# Reading a minibinder interface on a hemerythrin-like domain

The surface covered by this minibinder belongs to a hemerythrin-like domain-containing protein from Pasteurellaceae. It is mostly helical, mixes nonpolar and charged side chains, and is bordered by the target's C-terminal tail.

Target sequence: MQILEPQQFASWNDPIEMLYTCHSKVKRFCHQLSILPGYLEKNGVNQAVLNDVKIILQYFNCAAPLHHDDEEKDFFPALMLKAPEIQSQVEELERQHIDLHENWRLLSEQLEDLIAQESISVDPALIQRFVLGYDKHILIEEPLFELGKQHLTETELKAIGQVMSNRRHP

Starting binder, 63 residues in three helices: MGFDIPDAIEDFAEALGISPEQLAEEVEEAVDEQGVDPEDSNAVIQVLLEVVNELQEEQAENQ

Modelled complex:
């Protein structure tokens, strides 16, 4: 058995687990976003919140587009070949990716203003729209990950994982 | 609020497609090169973010 990168859970030999892991991180960052307006109201802008906002910005700017590419370019196409009846669900999930990207663009502008100290607050309604958008998205999407476990072979999963890994460092 | 450095390394290592150990080494090397106090968590976080951004830019140029 040969592995280019013998890692525990960063193993692209198990791409469905990697997809779940990204969702777990998204949920954690969304939780942090949910508490941000109250934190700012109580504590104001301090170095701790600026560090957290910078980390959140970097994660969603870096990881979320790659995760959406993993799904749209690799996982969903492979699953649809095996279970073509999911096509309408996939089309809806891909529309949701567009909405999530637009909501992120709007939210990230306010987070950048906070980092630049051009504002002292972030619109809670915009945060809620972003967080609820991800909550709904993940709830619909993870049953498809389970369906992938049922329909995709180990060989097919390894091939998908290699493409996902190469997307990050070809 | 409160991300710690090991959690951030794990999160970004996954996003960059590299091991947490490799990212930690890149950050440690950058911390040493910049003369940053490794006990200054705020400064180390800034180095981490710079390293992540640099690696992300390299990936984008190779895509």
């Amino acid at each position: 058995m040969q592995i280019l990168e013998p890692q525990q859970f960063a193993s692209w030999n198990d791409p469905i687990e990697m997809l779940y892991t990204c969702h777990s991180k998204v949920k954690r960052f969304c939780h942090q976003l949910s508490i941000l307006p109250g934190y700012l109201e109580k504590n104001g802008v301090n170095q701790a919140v600026l560090n957290d906002v910078k980390i959140i910005l970097q994660y969603f700017n870096c990881a979320a587009p790659l995760h959406h590419d993993d799904e749209e370019k690799d996982f969903f196409p492979a699953l649809m070949l095996k279970a073509p009846e999911i096509q309408s669900q996939v089309e809806e999930l891909e529309r949701q990716h567009i909405d999530l990207h637009e909501n992120w663009r709007l939210l990230s502008e306010q987070l950048e203003d906070l980092i630049a100290q051009e504002s002292i607050s972030v619109d809670p309604a915009l945060i809620q729209r972003f967080v609820l958008g991800y909550d709904k998205h993940i709830l619909i999407e993870e049953p498809l990950f389970e369906l992938g476990k049922q329909h995709l072979t180990e060989t097919e999963l390894k091939a998908i994982g290699q493409v996902m890994s190469n997307r990050r460092h070809p | 609020m409160g991300f710690d450095i090991p959690d951030a390394i794990e999160d970004f290592a996954e996003a960059l497609g590299i091991s947490p150990e490799q990212l930690a080494e890149e950050v440690e090397e950058a911390v040493d090169e910049q003369g940053v106090d490794p006990e200054d968590s705020n400064a180390v976080i800034q180095v981490l973010l710079e390293v992540v951004n640099e690696l992300q830019e390299e990936q984008a140029e190779n895509q």

All structures and outcomes here are model predictions, not experimental results. Each trial mutates the incumbent, the best design so far, which stays in place unless a variant beats it. Mutations always refer to the binder.

## The N-terminal loop, helix 1 and their neighbours

Trial 1 is F3W/F12A. Loop residue Phe3 lies against target Phe29, Gln32, Asp52, Ile55 and Ile56, while Phe12 in helix 1 meets target Ile55, Gln58 and Tyr59. On evaluation, this binder is predicted to bind more weakly than the incumbent. The pose shifts, Trp3 loses target Gln32 and Ile56, and Ala12 only grazes Gln58. Poorer nonpolar packing at either site could be responsible.

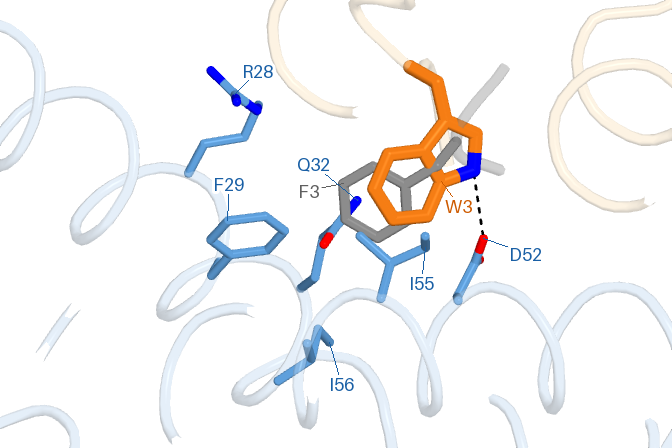
F3W beside target Phe29, Asp52 and Ile55, with the old side chain gray, the new one orange and target residues blue. In every panel, a dashed line is a polar contact in that particular model; the text counts only contacts that most of the models share.

Trial 2 is S19T/S41H. Loop residue Ser19 brushes target Gln7, and Ser41 in helix 3 has no lasting contact. The variant's predicted affinity decreases. Neither new residue engages the target, and backbone hydrogen bonds to target Asp52 and His169 disappear elsewhere, so the cost may be indirect.

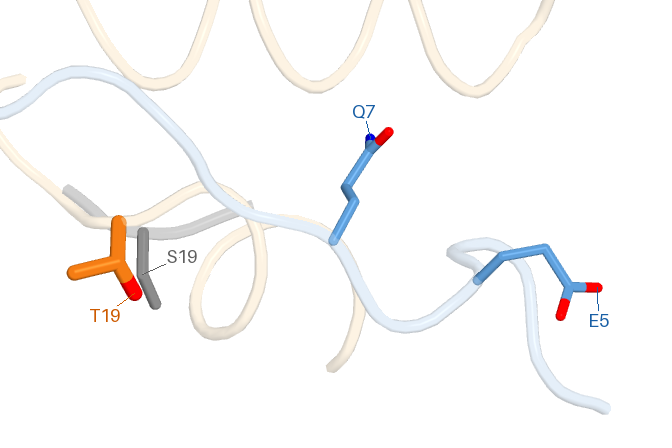
S19T near target Glu5 and Gln7.

Trial 3 is G2A/A15E. The Gly2 backbone hydrogen-bonds to target Asp52, and Ala15 in helix 1 rests on target Ala63. Predicted affinity probably sinks below the incumbent's. The model cannot place this variant reliably. Glutamate may crowd a snug site, or the loop may need glycine's flexibility.

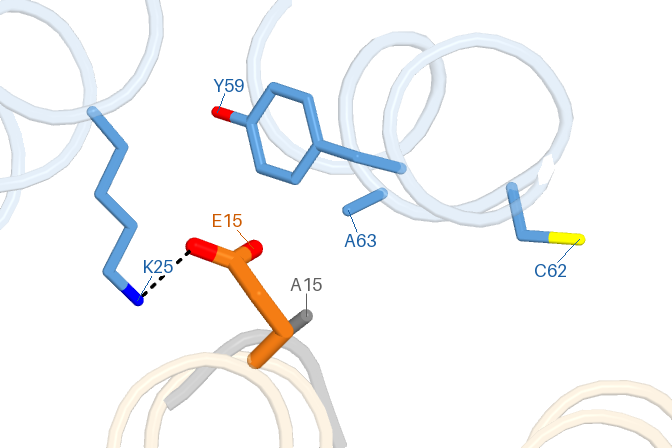
A15E with target Lys25, Tyr59, Cys62 and Ala63.

Trial 4 is G17Q/N42A. Loop residue Gly17 makes a backbone hydrogen bond to target His169, while Asn42 in helix 3 touches target Gln47 and hydrogen-bonds to Asn51. This binder is expected to bind more weakly. Gln17 keeps its bond and reaches target Met18 and Arg168, but binder positions 42 and 46 both stop bonding to target Asn51, which may outweigh the gain.

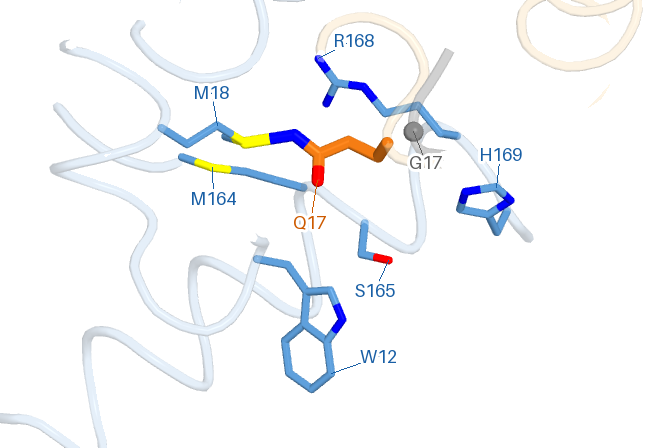
G17Q among target Met18, Arg168 and His169.

Trial 5 is F12V/E14T/S19Y/E21N. Phe12 occupies its site by target Tyr59, and Glu14 in helix 1 touches target Met18 and Thr21 and forms a salt bridge with Lys25. Ser19 and Glu21 skim target Gln7. Predicted affinity falls sharply. No dependable pose emerges; removing both an aromatic ring and a charge pair is a plausible cause.

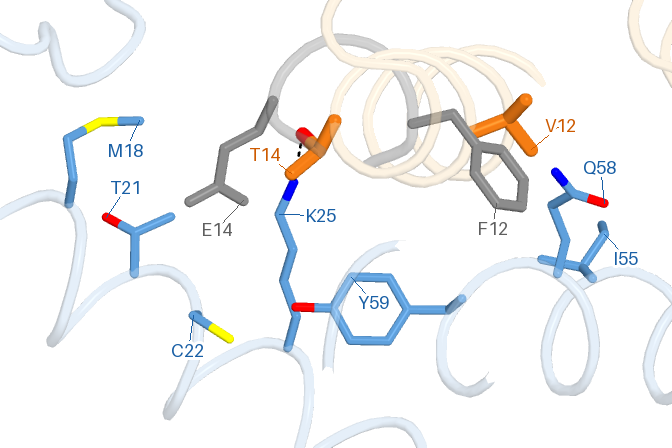
E14T and F12V facing target Met18, Lys25, Ile55 and Tyr59.

## The chain ends and the target's tail

Trial 6 is S19T/Q59N. Ser19 lies lightly against target Gln7, and Gln59, late in helix 3, contacts target Arg168 and hydrogen-bonds to its backbone. Predicted affinity probably rises above the incumbent's, and both mutations are carried forward. Asn59 keeps the same interactions, Thr19 has none, and binder Glu10 and Glu14 gain backbone hydrogen bonds with target Lys25 and Arg168, respectively. Since S19T also appears in a weaker variant, the shorter amide is the likelier contributor, though it is not tested alone.

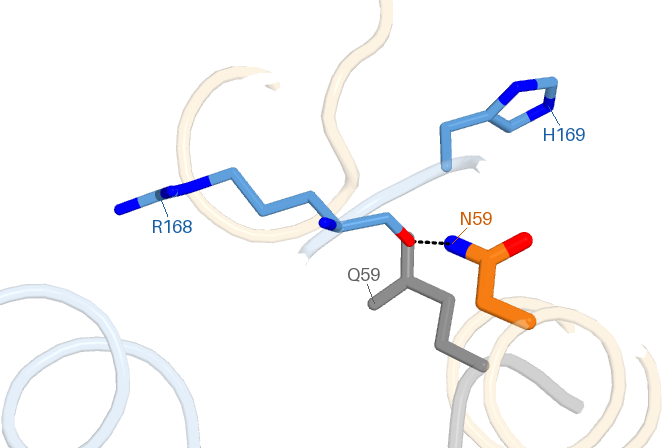
Q59N beside target Arg168 and His169.

Trial 7 is M1L/E10D/E28A/V31A. Met1 touches target Ile35, Tyr39, Val49 and Asp52, and Glu10 has its backbone bond with target Lys25. Glu28 and Val31 in helix 2 do not engage the target. This binder is predicted to bind about as strongly as the incumbent and is not kept. Leu1 covers much the same patch and Asp10 preserves the bond, as suits conservative replacements.

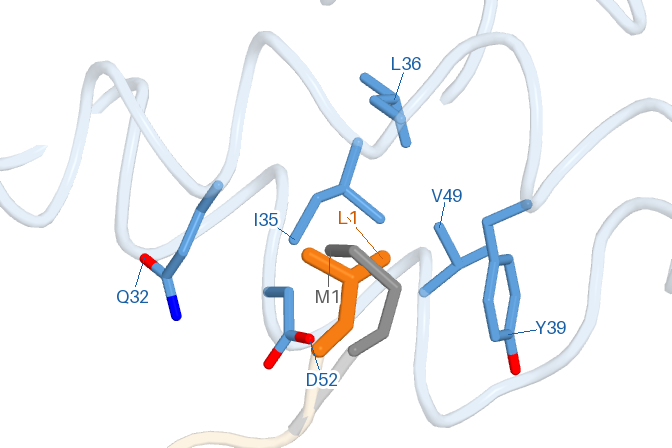
M1L against target Gln32, Ile35, Tyr39 and Val49.

Trial 8 is E21H/Q63L. Glu21 in helix 2 now has no stable partner, while the terminal Gln63 hydrogen-bonds to the backbone of target Arg167. The variant's modelled affinity decreases. His21 stays off the interface, and Leu63 merely brushes target Asn166 and Pro170. Leucine's side chain cannot hydrogen-bond, which may explain the loss.

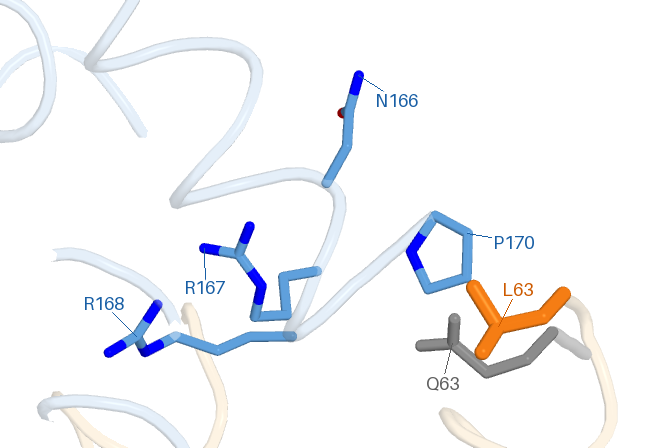
Q63L near target Asn166, Arg167 and Pro170.

## The face around target Tyr59

Trial 9 is F12Y/A24S. Phe12 sits against target Ile55, Gln58 and Tyr59, and Ala24 in helix 2 makes no lasting contact. Predicted affinity sinks far below the incumbent's. The complex has no reliable pose. The added hydroxyl may fit poorly in a site suited to phenylalanine, although Ser24 could also unsettle the binder's fold.

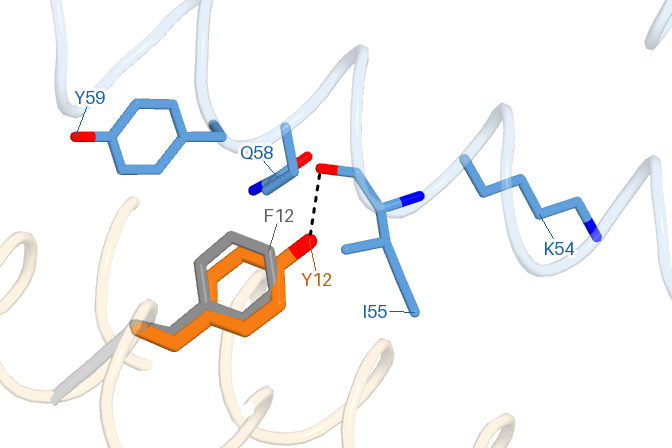
F12Y with target Ile55, Gln58 and Tyr59.

Trial 10 is A15E/V31F. Ala15 contacts target Ala63, and Val31 lies away from the interface. This binder is predicted to bind much more weakly. Glu15 forms salt bridges with target Lys25 and Arg168 and touches Tyr59 and Ala63, yet binder Asp11 loses its packing against target Phe29 and Tyr59. Both Glu15 variants fare poorly, suggesting that new charge pairs do not repay the crowding, though Phe31 may contribute here.

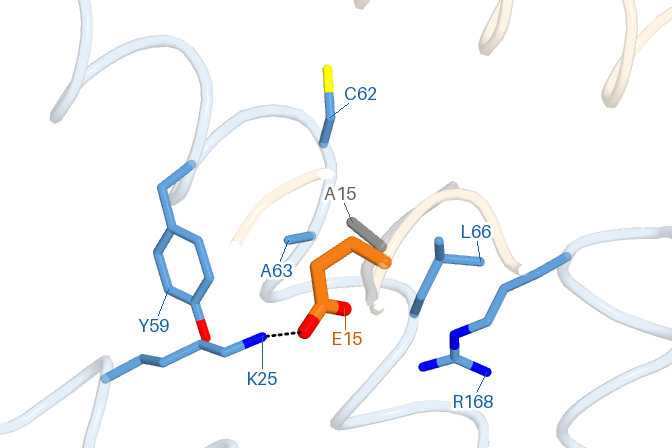
A15E among target Lys25, Tyr59, Ala63 and Arg168.

Trial 11 is A15P/N59Q. Ala15 rests on target Ala63, and Asn59 bonds to the backbone of target Arg168. Predicted affinity is maintained, and the incumbent stays. Pro15 spreads across target Tyr59, Cys62 and Ala63, while Gln59 lacks the hydrogen bond. A gain and a loss may be cancelling.

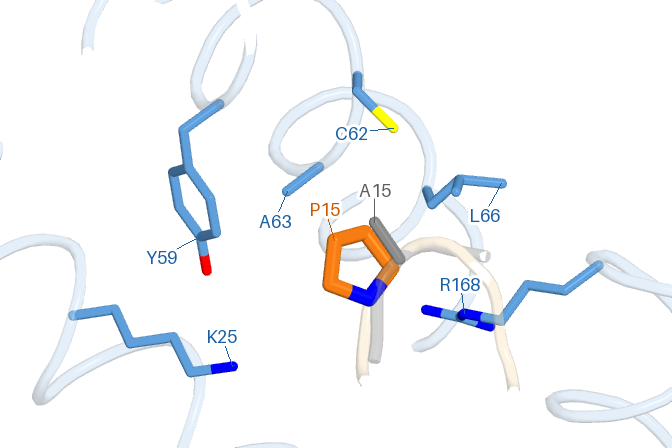
A15P facing target Tyr59, Cys62 and Ala63.

Trial 12 is M1R/E28Y/V52P/Q56N. Met1 covers the patch around target Ile35 and Val49, and Glu28 has no partner. In helix 3, Val52 touches target Gln58, while Gln56 hydrogen-bonds to that residue and meets target Cys62. Predicted affinity drops far below the incumbent's. No convincing pose is found. A mid-helix proline and a charge on a nonpolar patch are both suspects.

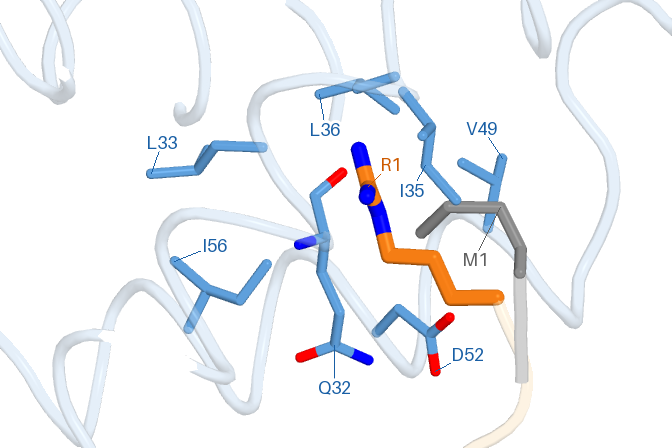
M1R laid onto the incumbent's pose, near target Ile35, Leu36, Val49 and Asp52.

Trial 13 is E10D/A15P. Glu10 makes a backbone bond with target Lys25, and Ala15 touches target Ala63. This binder is predicted to bind more strongly and becomes the incumbent. Asp10 keeps the bond, Pro15 again covers target Tyr59, Cys62 and Ala63, and binder Glu14 gains a salt bridge with target Arg168. Proline's compact ring probably suits this site, and this time Asn59 is retained, though Asp10 may also help.

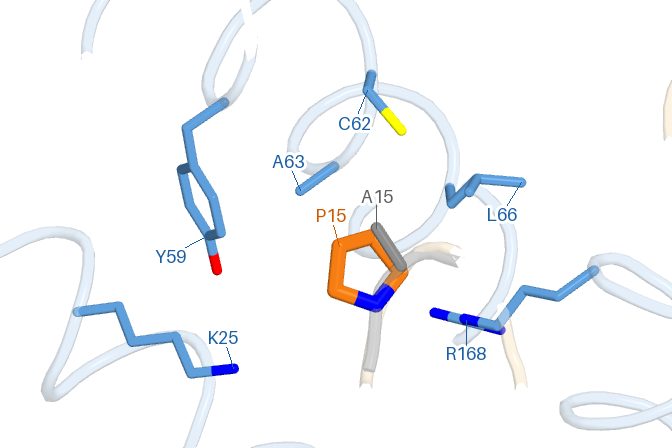
A15P against target Tyr59, Cys62 and Ala63, with Arg168 nearby.

## Around target Asp52 and Ile55

Trial 14 is A8L/I45K. Ala8 in helix 1 has no steady partner, and Ile45 in helix 3 leans on target Asn51. Predicted affinity increases greatly, and both mutations are kept. Leu8 reaches target Ile55, while Lys45 lies along the same residue and forms a salt bridge with target Asp52. Binder Gly2 moves its backbone bond from Asp52 to target Gln32. Lysine probably fits because it offers a nonpolar stem and a charged tip, although the two mutations share the credit.

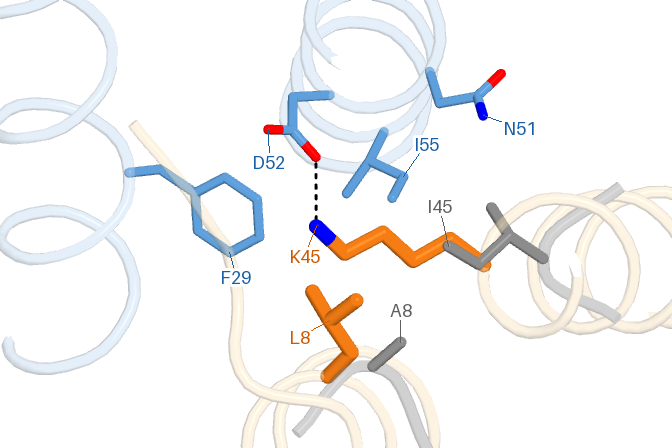
I45K and A8L with target Phe29, Asn51, Asp52 and Ile55.

Trial 15 is F12I/G17F. Phe12 packs against target Ile55, Gln58 and Tyr59, and Gly17 now only skims target Gln8, Arg168 and His169. Predicted affinity sinks far below the incumbent's. Phe17 settles against the target's tail, but Ile12 abandons the old site and just grazes target Phe29. Hydrophobicity alone seems insufficient at position 12; the ring's shape probably matters.

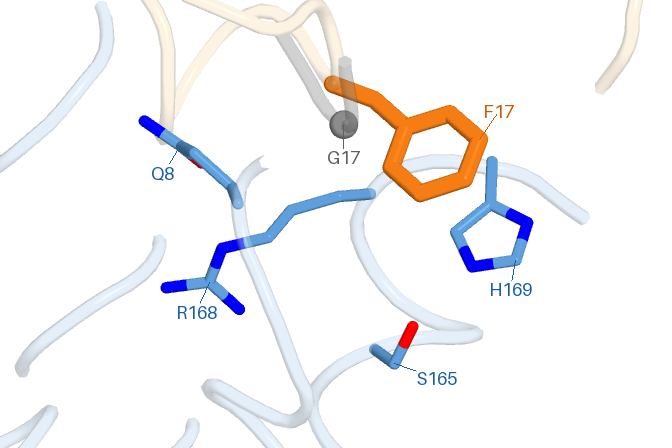
G17F beside target Gln8, Arg168 and His169.

Trial 16 is L8V/L16M. Leu8 touches target Ile55, and Leu16 in helix 1 brushes target Arg168. This binder is expected to bind about as strongly as the incumbent, which stays. Val8 still reaches Ile55, and Met16 remains peripheral, suggesting that either aliphatic side chain can serve at position 8.

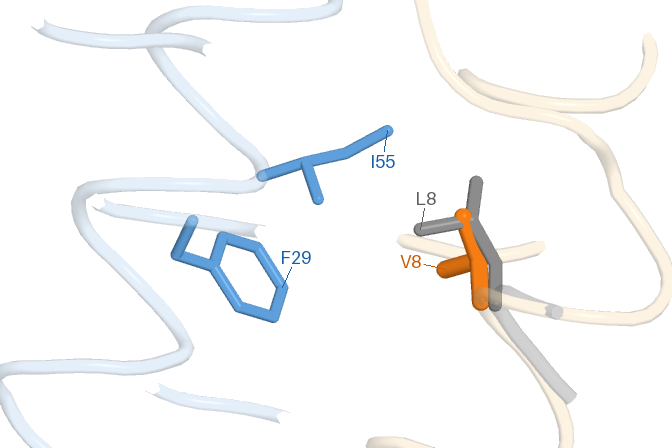
L8V near target Phe29 and Ile55.

Trial 17 is E14K/K45V. Glu14 touches target Trp12 and Met18 and pairs with Lys25 and Arg168, despite the like charge of target Asp70 nearby. Lys45 pairs with target Asp52 and lies on Ile55. Predicted affinity decreases steeply. Lys14 touches target Met18 and Thr21, and Val45 keeps Ile55, but neither forms a salt bridge. Lost charge complementarity is the likely cause, with Lys14 now facing a basic patch.

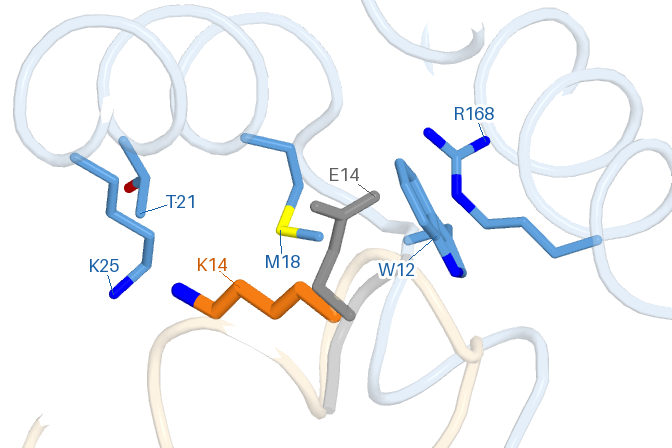
E14K among target Met18, Thr21, Lys25 and Arg168.

## Helix 3 and target Asn51

Trial 18 is E25R/Q46E/V52I/A60R. Gln46 rests on target Asn51 and hydrogen-bonds to it, and Val52 touches target Gln58. Glu25 in helix 2 and Ala60 in helix 3 have no lasting contacts. Predicted affinity probably rises above the incumbent's, and all four mutations are carried forward. Glu46 keeps the Asn51 interactions, Ile52 only brushes Gln58, and neither arginine engages the target. Binder Phe12 gains contact with target Phe29, but the contacts do not clearly explain the improvement.

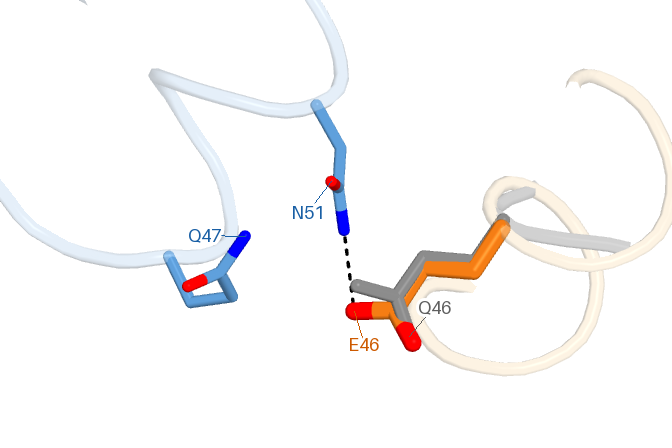
Q46E beside target Gln47 and Asn51.

Trial 19 is K45I/E46Q, which restores two starting residues. Lys45 pairs with target Asp52 and touches Ile55, while Glu46 hydrogen-bonds to target Asn51. This binder is predicted to bind more weakly. Ile45 contacts Asn51 and Ile55 without a salt bridge, and both Gln46 and binder Asn42 lack the bond to Asn51. These polar interactions appear to matter as a group.

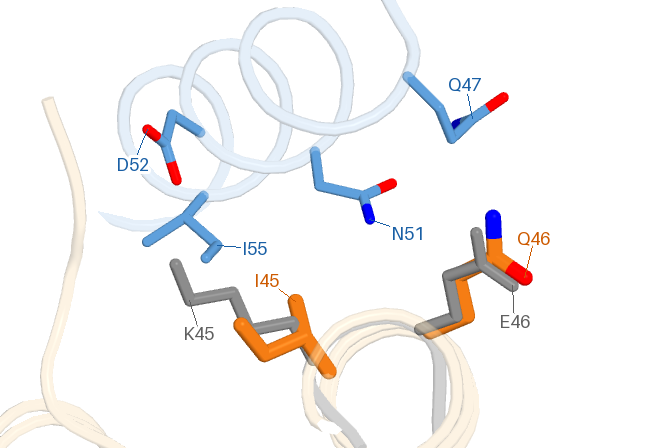
K45I and E46Q facing target Asn51, Asp52 and Ile55.

## What the target asks of a binder

The best design is the one from trial 18, predicted to bind far more strongly than the start. It carries A8L/E10D/A15P/S19T/E25R/I45K/Q46E/V52I/Q59N/A60R.

Final sequence: MGFDIPDLIDDFAEPLGITPEQLAREVEEAVDEQGVDPEDSNAVKEVLLEVINELQEENRENQ

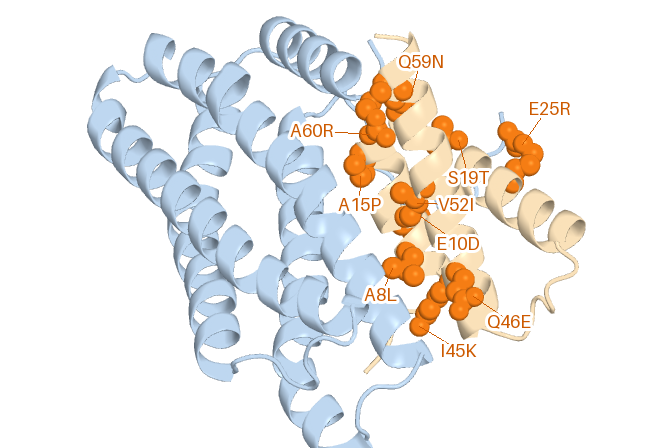
The final complex, with the target pale blue, the binder pale orange and side chains that differ from the start as orange spheres.

The predictions favor a nonpolar centre around target Phe29, Ile55 and Tyr59, covered by binder Phe3, Phe12, Leu49 and leucine or valine at position 8. Every variant replacing Phe12 fares worse, although each also carries other mutations. Methionine or leucine suits position 1, and a compact proline suits position 15, over target Ala63.

Around that centre, they favor matched polar groups: binder Asp11 and Glu14 for target Arg28, Lys25 and Arg168, and binder Lys45 for target Asp52. Binder Asn42 and Glu46 hydrogen-bond to target Asn51, while binder Asn53 and Gln56 do so to target Gln58. Positions 59 and 63 have no steady contacts in the final model, so their role is less certain.

The predictions argue against losing phenylalanine at position 12, a positive charge at 14, glutamate at 15 and a purely aliphatic residue at 45. More tentatively, they also discourage arginine at position 1 and proline within helix 3.